# Designing a minibinder for an Omnitrophota cytoplasmic protein

An arginine reaches out from a helix beside a stretch of exposed strands. This is the site on our target, a cytoplasmic protein (possibly one domain of it) from unclassified Candidatus Omnitrophota. All structures and binding changes here are computed, not measured.

Target: MVIGTLQLELRFHKPRSLKEKRVLLKSLTARIRKQFNVSIAELDGMDVWQRSRVAIAAVGRGRSSVNRNLDYVLDFIHEERQIEITKQQMELL

Starting binder, 78 residues in three helices: NKLKETLEFIKILLENMKKQFKDDPDDEKDFEKFKKNAKEAFKDVKKDKPSKEMKKFIKEMEKLFDKVEKEIKKIKKQ

Co-folded model of the target and the binder:
């Protein structure tokens, strides 16, 4: 059994209101949960439209599959033009 | 120590995820799929003489999953 955790700090460039950021982030996190076998949630920045801190967890049988799933999540977020990853920290247990 | 830190991270994550769920049937289905996959991994560990710490971790994780599932179903009925 392998447990992977990923913490991300995100900067948002296009939203101009807290409502716009929340719509963007809800859409992103819902798509990630649907496409990848991970859990994801915002941990900090809920009241700020310029940034967010998000947490991601994956559980699997092997290190390579867990690492691959977390890398896929990173790639998915990287393709979102409105979002910049400013910090990332990944741990595998 | 690492298992305890990981459990606390996952607890906080799932509490925040639960608060961020909307009334969307896909959200519950996606959580159920995540939970099922994790429980299959737990099952494999249980077969292989897990440590006392790992047994406690799995028990707490299963308890957490059950709690979150019940609360998600409750939100959807409201």
């Amino acid at each position: 059994m392998v447990i992977g955790t990923l913490q991300l700090e995100l900067r948002f460039h296009k939203p101009r209101s807290l409502k716009e950021k929340r719509v963007l982030l809800k859409s992103l996190t819902a798509r990630i949960r649907k496409q990848f076998n991970v859990s994801i949630a915002e941990l900090d920045g809920m009241d700020v439209w310029q940034r967010s801190r998000v947490a991601i967890a994956a559980v699997g049988r092997g290190r390579s599959s867990v690492n691959r799933n977390l890398d896929y999540v990173l790639d998915f977020i990287h393709e979102e033009r409105q979002i910049e990853i400013t910090k990332q920290q990944m741990e595998l247990l | 120590n690492k298992l305890k830190e990981t459990l606390e991270f996952i607890k906080i994550l799932l509490e925040n995820m639960k608060k961020q769920f909307k009334d969307d049937p896909d959200d519950e289905k996606d959580f159920e799929k995540f939970k099922k996959n994790a429980k299959e991994a737990f099952k494999d560990v249980k077969k292989d003489k897990p440590s006392k710490e790992m047994k406690k971790f799995i028990k707490e994780m299963e308890k957490l999953f059950d709690k979150v599932e019940k609360e998600i179903k409750k939100i959807k009925k409201q």

Edits are always in the binder. Each mutant is built on and compared with the baseline, the best design so far.

## 1. Q20W + A41H + F57L

Suppose the binder gains Q20W + A41H + F57L. What happens to binding?

Prediction: It probably weakens, so the baseline stays.

Binder Gln20, in helix 1, hydrogen-bonds to the backbone of target Glu42; tryptophan replaces that bond with packing against target Leu25, Lys26 and Glu42. His41 and Leu57 also touch more of the target, yet the added contact does not pay.

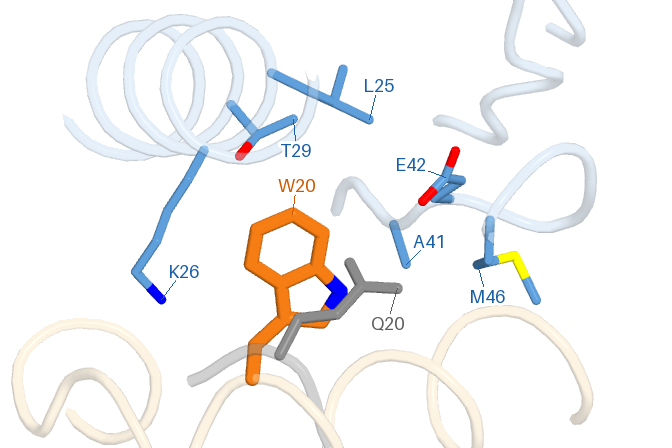
Q20W near target Leu25, Lys26 and Glu42, with the old side chain gray, the new orange and the target blue. Dashes in these pictures mark polar contacts in a single prediction; the text follows the consensus of the predictions, so the two can differ.

## 2. T6V + F9G + F34I

Where does T6V + F9G + F34I belong: stronger, weaker or unchanged?

Prediction: Much weaker, with no reliable binding pose.

Binder Thr6, Phe9 and Phe34 originally rest on the target's strands, at Ile3, Ala55 and Ala57 among others. Losing both rings plausibly hollows out the interface, though no edit is isolated.

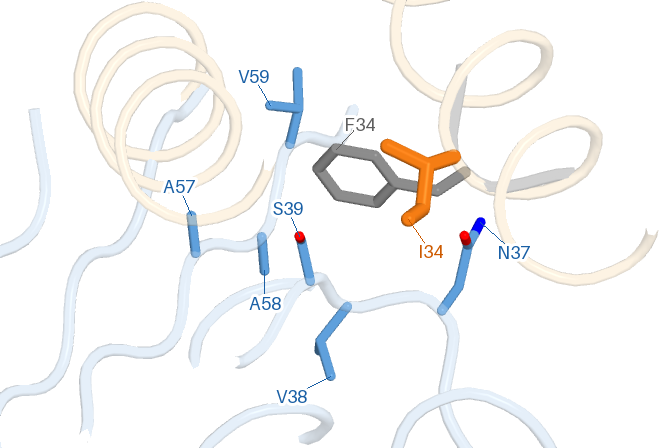
F34I, overlaid on the baseline pose, near target Val38, Ser39 and Ala57.

## 3. D27V + D30N

Does D27V + D30N raise binding?

Prediction: It does, and this becomes the baseline.

In helix 2, Val27 packs against target Arg33, which Asp27 only grazed. Asn30 keeps Asp30's contact with that arginine and adds a hydrogen bond to target Val38's backbone. Binder Asp24 now pairs with Arg33, so the arginine may suit one well-placed charge with neutral packing around it.

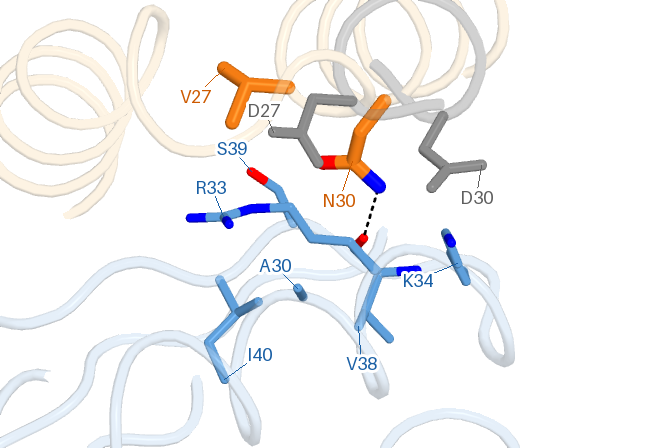
D27V and D30N near target Arg33, Lys34 and Val38.

## 4. T6V + N30R

Is T6V + N30R a better binder than the baseline?

Prediction: No, it is far poorer and finds no dependable pose.

Arginine at binder position 30 would bring a like charge beside target Arg33. However, T6V, which removes a hydroxyl near target Ile3 and Leu93, also appears in mutant 2, so either edit could be responsible.

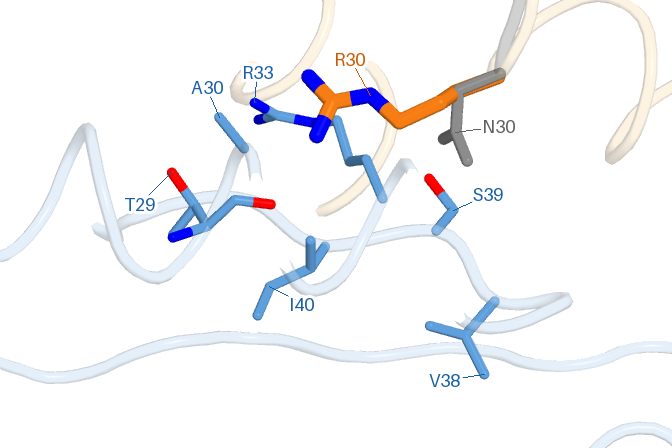
N30R, overlaid on the baseline pose, near target Arg33 and Val38.

## 5. L14M + Q20G

Could L14M + Q20G weaken the interaction?

Prediction: Unlikely; it should stay similar, and the baseline stands.

Binder position 14 only brushes target Ser39 either way. Glycine gives up Gln20's hydrogen bond, now to target Arg33, suggesting that this neutral bond contributes little.

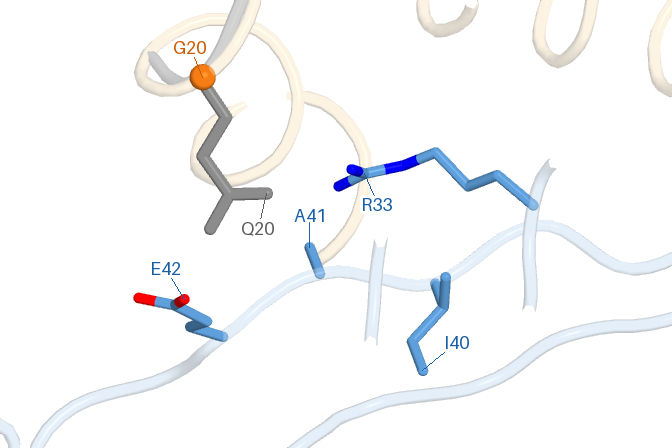
Q20G near target Arg33 and Glu42.

## 6. D26T + D44L

Suppose we introduce D26T + D44L. How does binding respond?

Prediction: It probably weakens.

These helix 2 aspartates form salt bridges with target Lys34 and Arg61, respectively. Thr26 makes only glancing contact, while Leu44 packs against Arg61 without balancing its charge. Losing one or both bridges likely explains the drop.

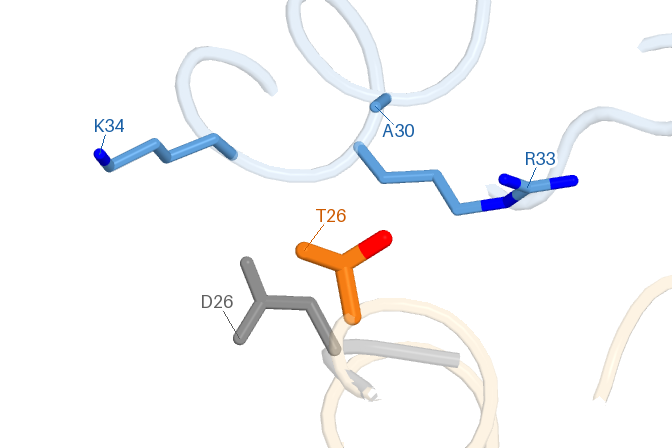
D26T near target Ala30, Arg33 and Lys34.

## 7. L3M + Q20E

Which bin fits L3M + Q20E: stronger, weaker or unchanged?

Prediction: Stronger, giving a new baseline.

Binder Met3 lies against target Leu93, as leucine did. Glu20 turns the hydrogen bond with target Arg33 into a salt bridge, and also bonds to target Thr29 and the Glu42 backbone. That makes it the likelier contributor, though the edits come together.

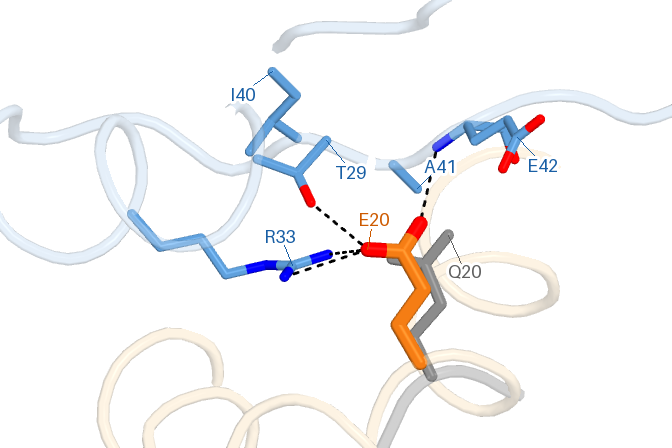
Q20E near target Thr29, Arg33 and Glu42.

## 8. D26N + A38L

Does D26N + A38L increase binding?

Prediction: It doesn't; binding is about flat, and neither edit is kept.

Binder Asp26 hardly reaches target Lys34 in this baseline, so asparagine may have little to lose. Binder Leu38 adds target Ile3 to alanine's contact with Val59, while binder Lys2 loses its salt bridge to target Glu91.

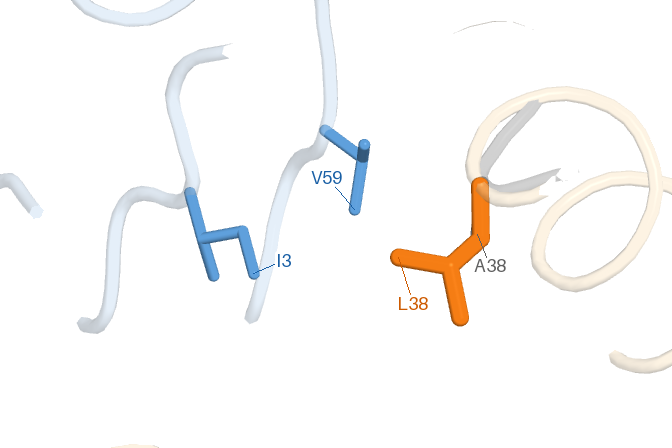
A38L near target Ile3 and Val59.

## 9. I12E + F21L + A38V

Does I12E + F21L + A38V make a better binder than the baseline?

Prediction: Yes, and all three edits carry forward.

Binder Glu12 packs against target Leu43, which isoleucine only skimmed. Position 21 has no lasting contact before or after, and binder Val38 keeps alanine's contact with target Val59. Binder Asp26 regains its bridge to target Lys34. These modest shifts do not single out a cause.

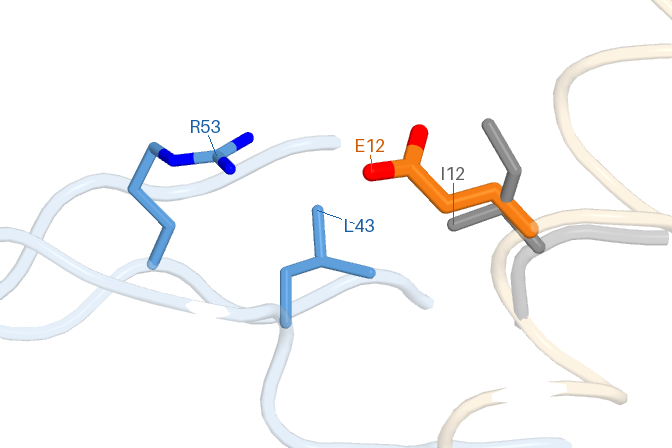
I12E near target Leu43 and Arg53.

## 10. F9W + L13F + F42I

Could F9W + L13F + F42I weaken the interaction?

Prediction: Yes, probably by a lot.

Binder Trp9 loses phenylalanine's contacts with target Leu6, Gln7, Ala55 and Ile56. Phe13 trades target Ile56 for Ile40 and Ala57, and Ile42 nearly lets go of target Met1. The larger side chains may unseat helix 1 from the strands.

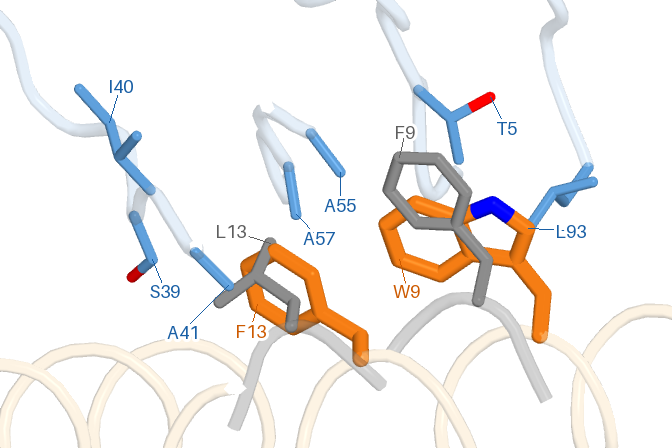
F9W and L13F near target Thr5, Ser39, Ala55 and Ala57.

## 11. F9L + V38A

Suppose the binder takes F9L + V38A. What follows?

Prediction: Binding probably weakens.

Binder Leu9 keeps target Thr5, Gln7 and Ala55 but misses Leu6 and Ile56, perhaps lacking the ring's breadth. Binder Ala38 still touches target Val59, though undoing A38V may cost something too.

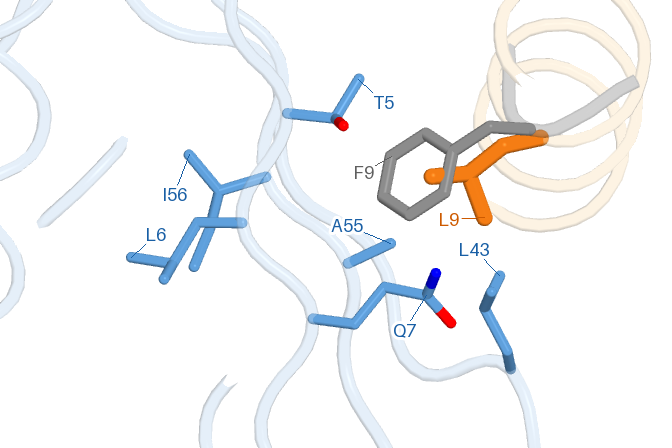
F9L near target Thr5, Leu6, Ala55 and Ile56.

## 12. F9Y + V27Y

Would you sort F9Y + V27Y as stronger, weaker or unchanged?

Prediction: Much weaker.

Binder Tyr9 swaps packing against target Leu6 and Ile56 for hydrogen bonds to their backbones, and Tyr27 adds a bond to target Arg33. Meanwhile, binder Lys19 and Asp23 lose salt bridges to target Asp44 and Lys26. The new hydrogen bonds apparently cannot compensate.

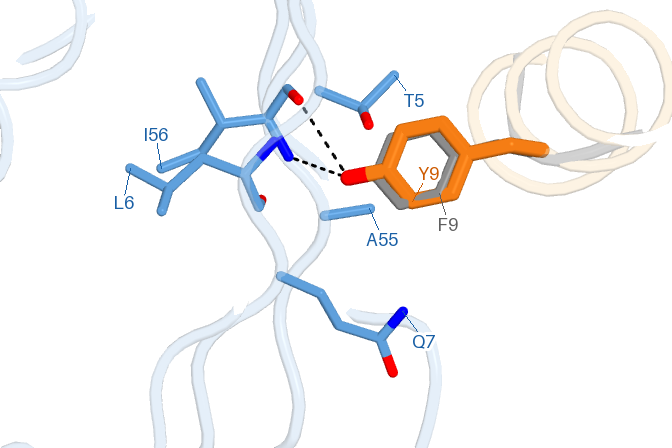
F9Y near target Leu6, Ala55 and Ile56.

## 13. K2D + L13F + F42E

Does K2D + L13F + F42E raise binding?

Prediction: It doesn't; it lowers it sharply.

Binder Lys2 pairs with target Glu91 and touches Leu92 and Leu93; aspartate, likely repelled, keeps none of this. Glu42, in the binder, scarcely meets the greasy target Met1 that phenylalanine covered. Phe13 again loses target Ile56.

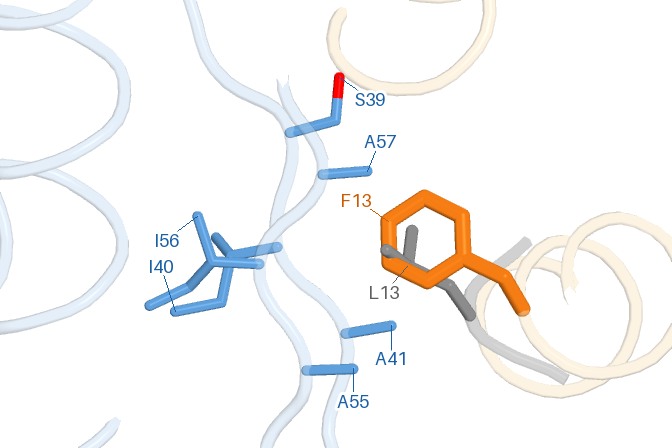
L13F near target Ser39, Ala41, Ala55 and Ile56.

## 14. L13K + A41L

Is L13K + A41L an improvement on the baseline?

Prediction: No, it is far poorer, and its placement is uncertain.

Binder Leu13 covers target Ser39, Ala41, Ala55 and Ile56, where a buried lysine would probably lack a charge partner. Binder Leu41 might also crowd target Met1, which alanine touches.

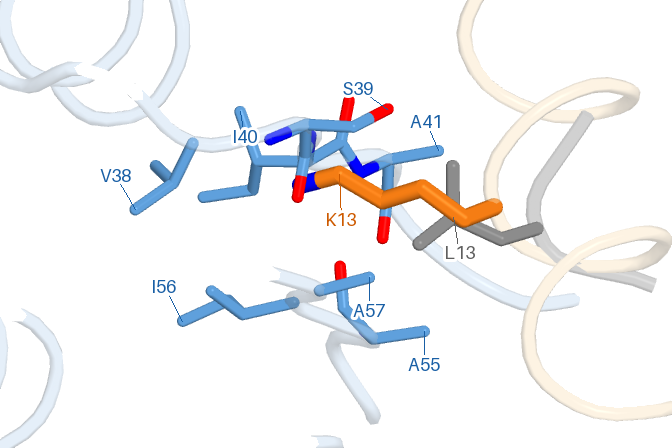
L13K, overlaid on the baseline pose, near target Ser39, Ala41 and Ile56.

## 15. I10V + E20L

Could I10V + E20L weaken the interaction?

Prediction: Yes, likely severely.

Binder Val10 loses only a faint contact with target Ile3. Leu20 forfeits both the salt bridge to target Arg33 and the bond to the target's Glu42 backbone, probably the greater loss.

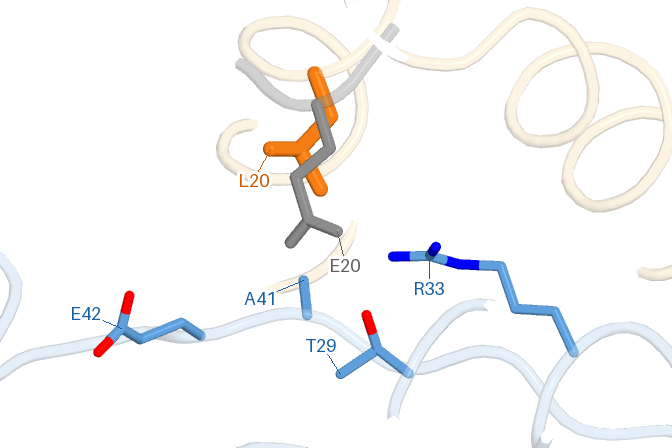
E20L near target Thr29, Arg33 and Glu42.

## 16. M3L + E20L

Suppose we make M3L + E20L. What happens to binding?

Prediction: It probably weakens greatly.

Binder Leu3 still packs against target Leu93, while Leu20 again loses glutamate's polar contacts. The repeat implicates E20L. Since glycine was tolerated earlier, a greasy side chain in this polar spot may carry its own penalty.

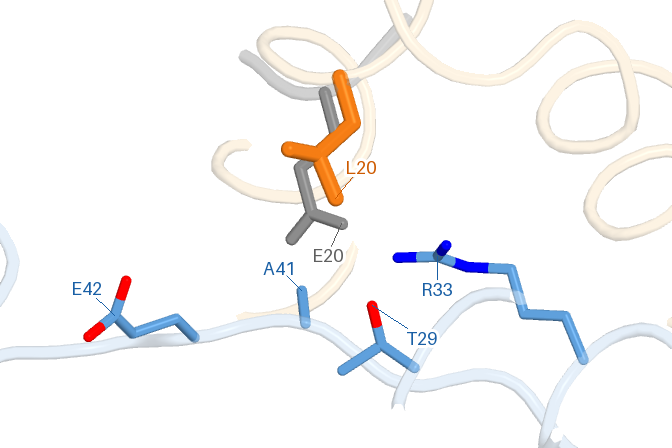
E20L beside target Arg33, Ala41 and Glu42.

## 17. L13M + V27Y

Is L13M + V27Y stronger, weaker or unchanged?

Prediction: Much weaker.

Binder Met13 gains target Ala57 but loses Ala41 and Ile56, and Tyr27 loses valine's hold on target Arg33. Leucine's branched shape may fit better, but V27Y also appears in mutant 12, so the blame remains unassigned.

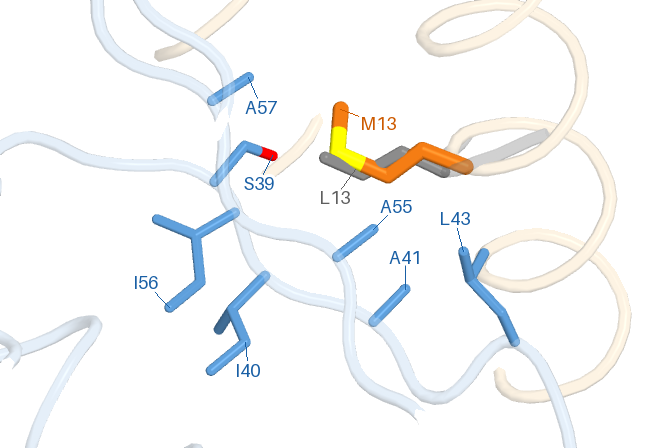
L13M near target Ala41, Ala55, Ile56 and Ala57.

## What this target wants

Mutant 9 is the best overall, with a confidently modelled interface and predicted binding far above the start. It carries L3M + I12E + Q20E + F21L + D27V + D30N + A38V.

Final binder: NKMKETLEFIKELLENMKKELKDDPDVEKNFEKFKKNVKEAFKDVKKDKPSKEMKKFIKEMEKLFDKVEKEIKKIKKQ

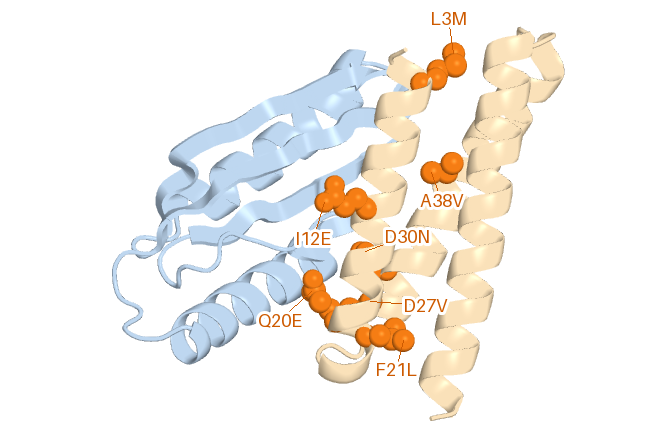
The final complex, with the target pale blue, the binder pale orange and the changed side chains as orange spheres.

Because edits always come in groups, each preference is an inference. On the target's strands, the predictions favor binder Phe9 and Leu13, supported by Thr6 and Phe34, with Phe42 against target Met1.

Around target Arg33, they favor an acid at binder position 20, compact nonpolar Val27 and neutral, hydrogen-bonding Asn30. At the rim, they favor complementary charges: binder Lys2 with target Glu91, binder Asp26 with target Lys34, and binder Asp44 with target Arg61.

They argue against resizing binder positions 9 and 13, putting charge on the nonpolar patches, placing a bulky hydrophobe at 20 or tyrosine at 27, and swapping Thr6 for valine.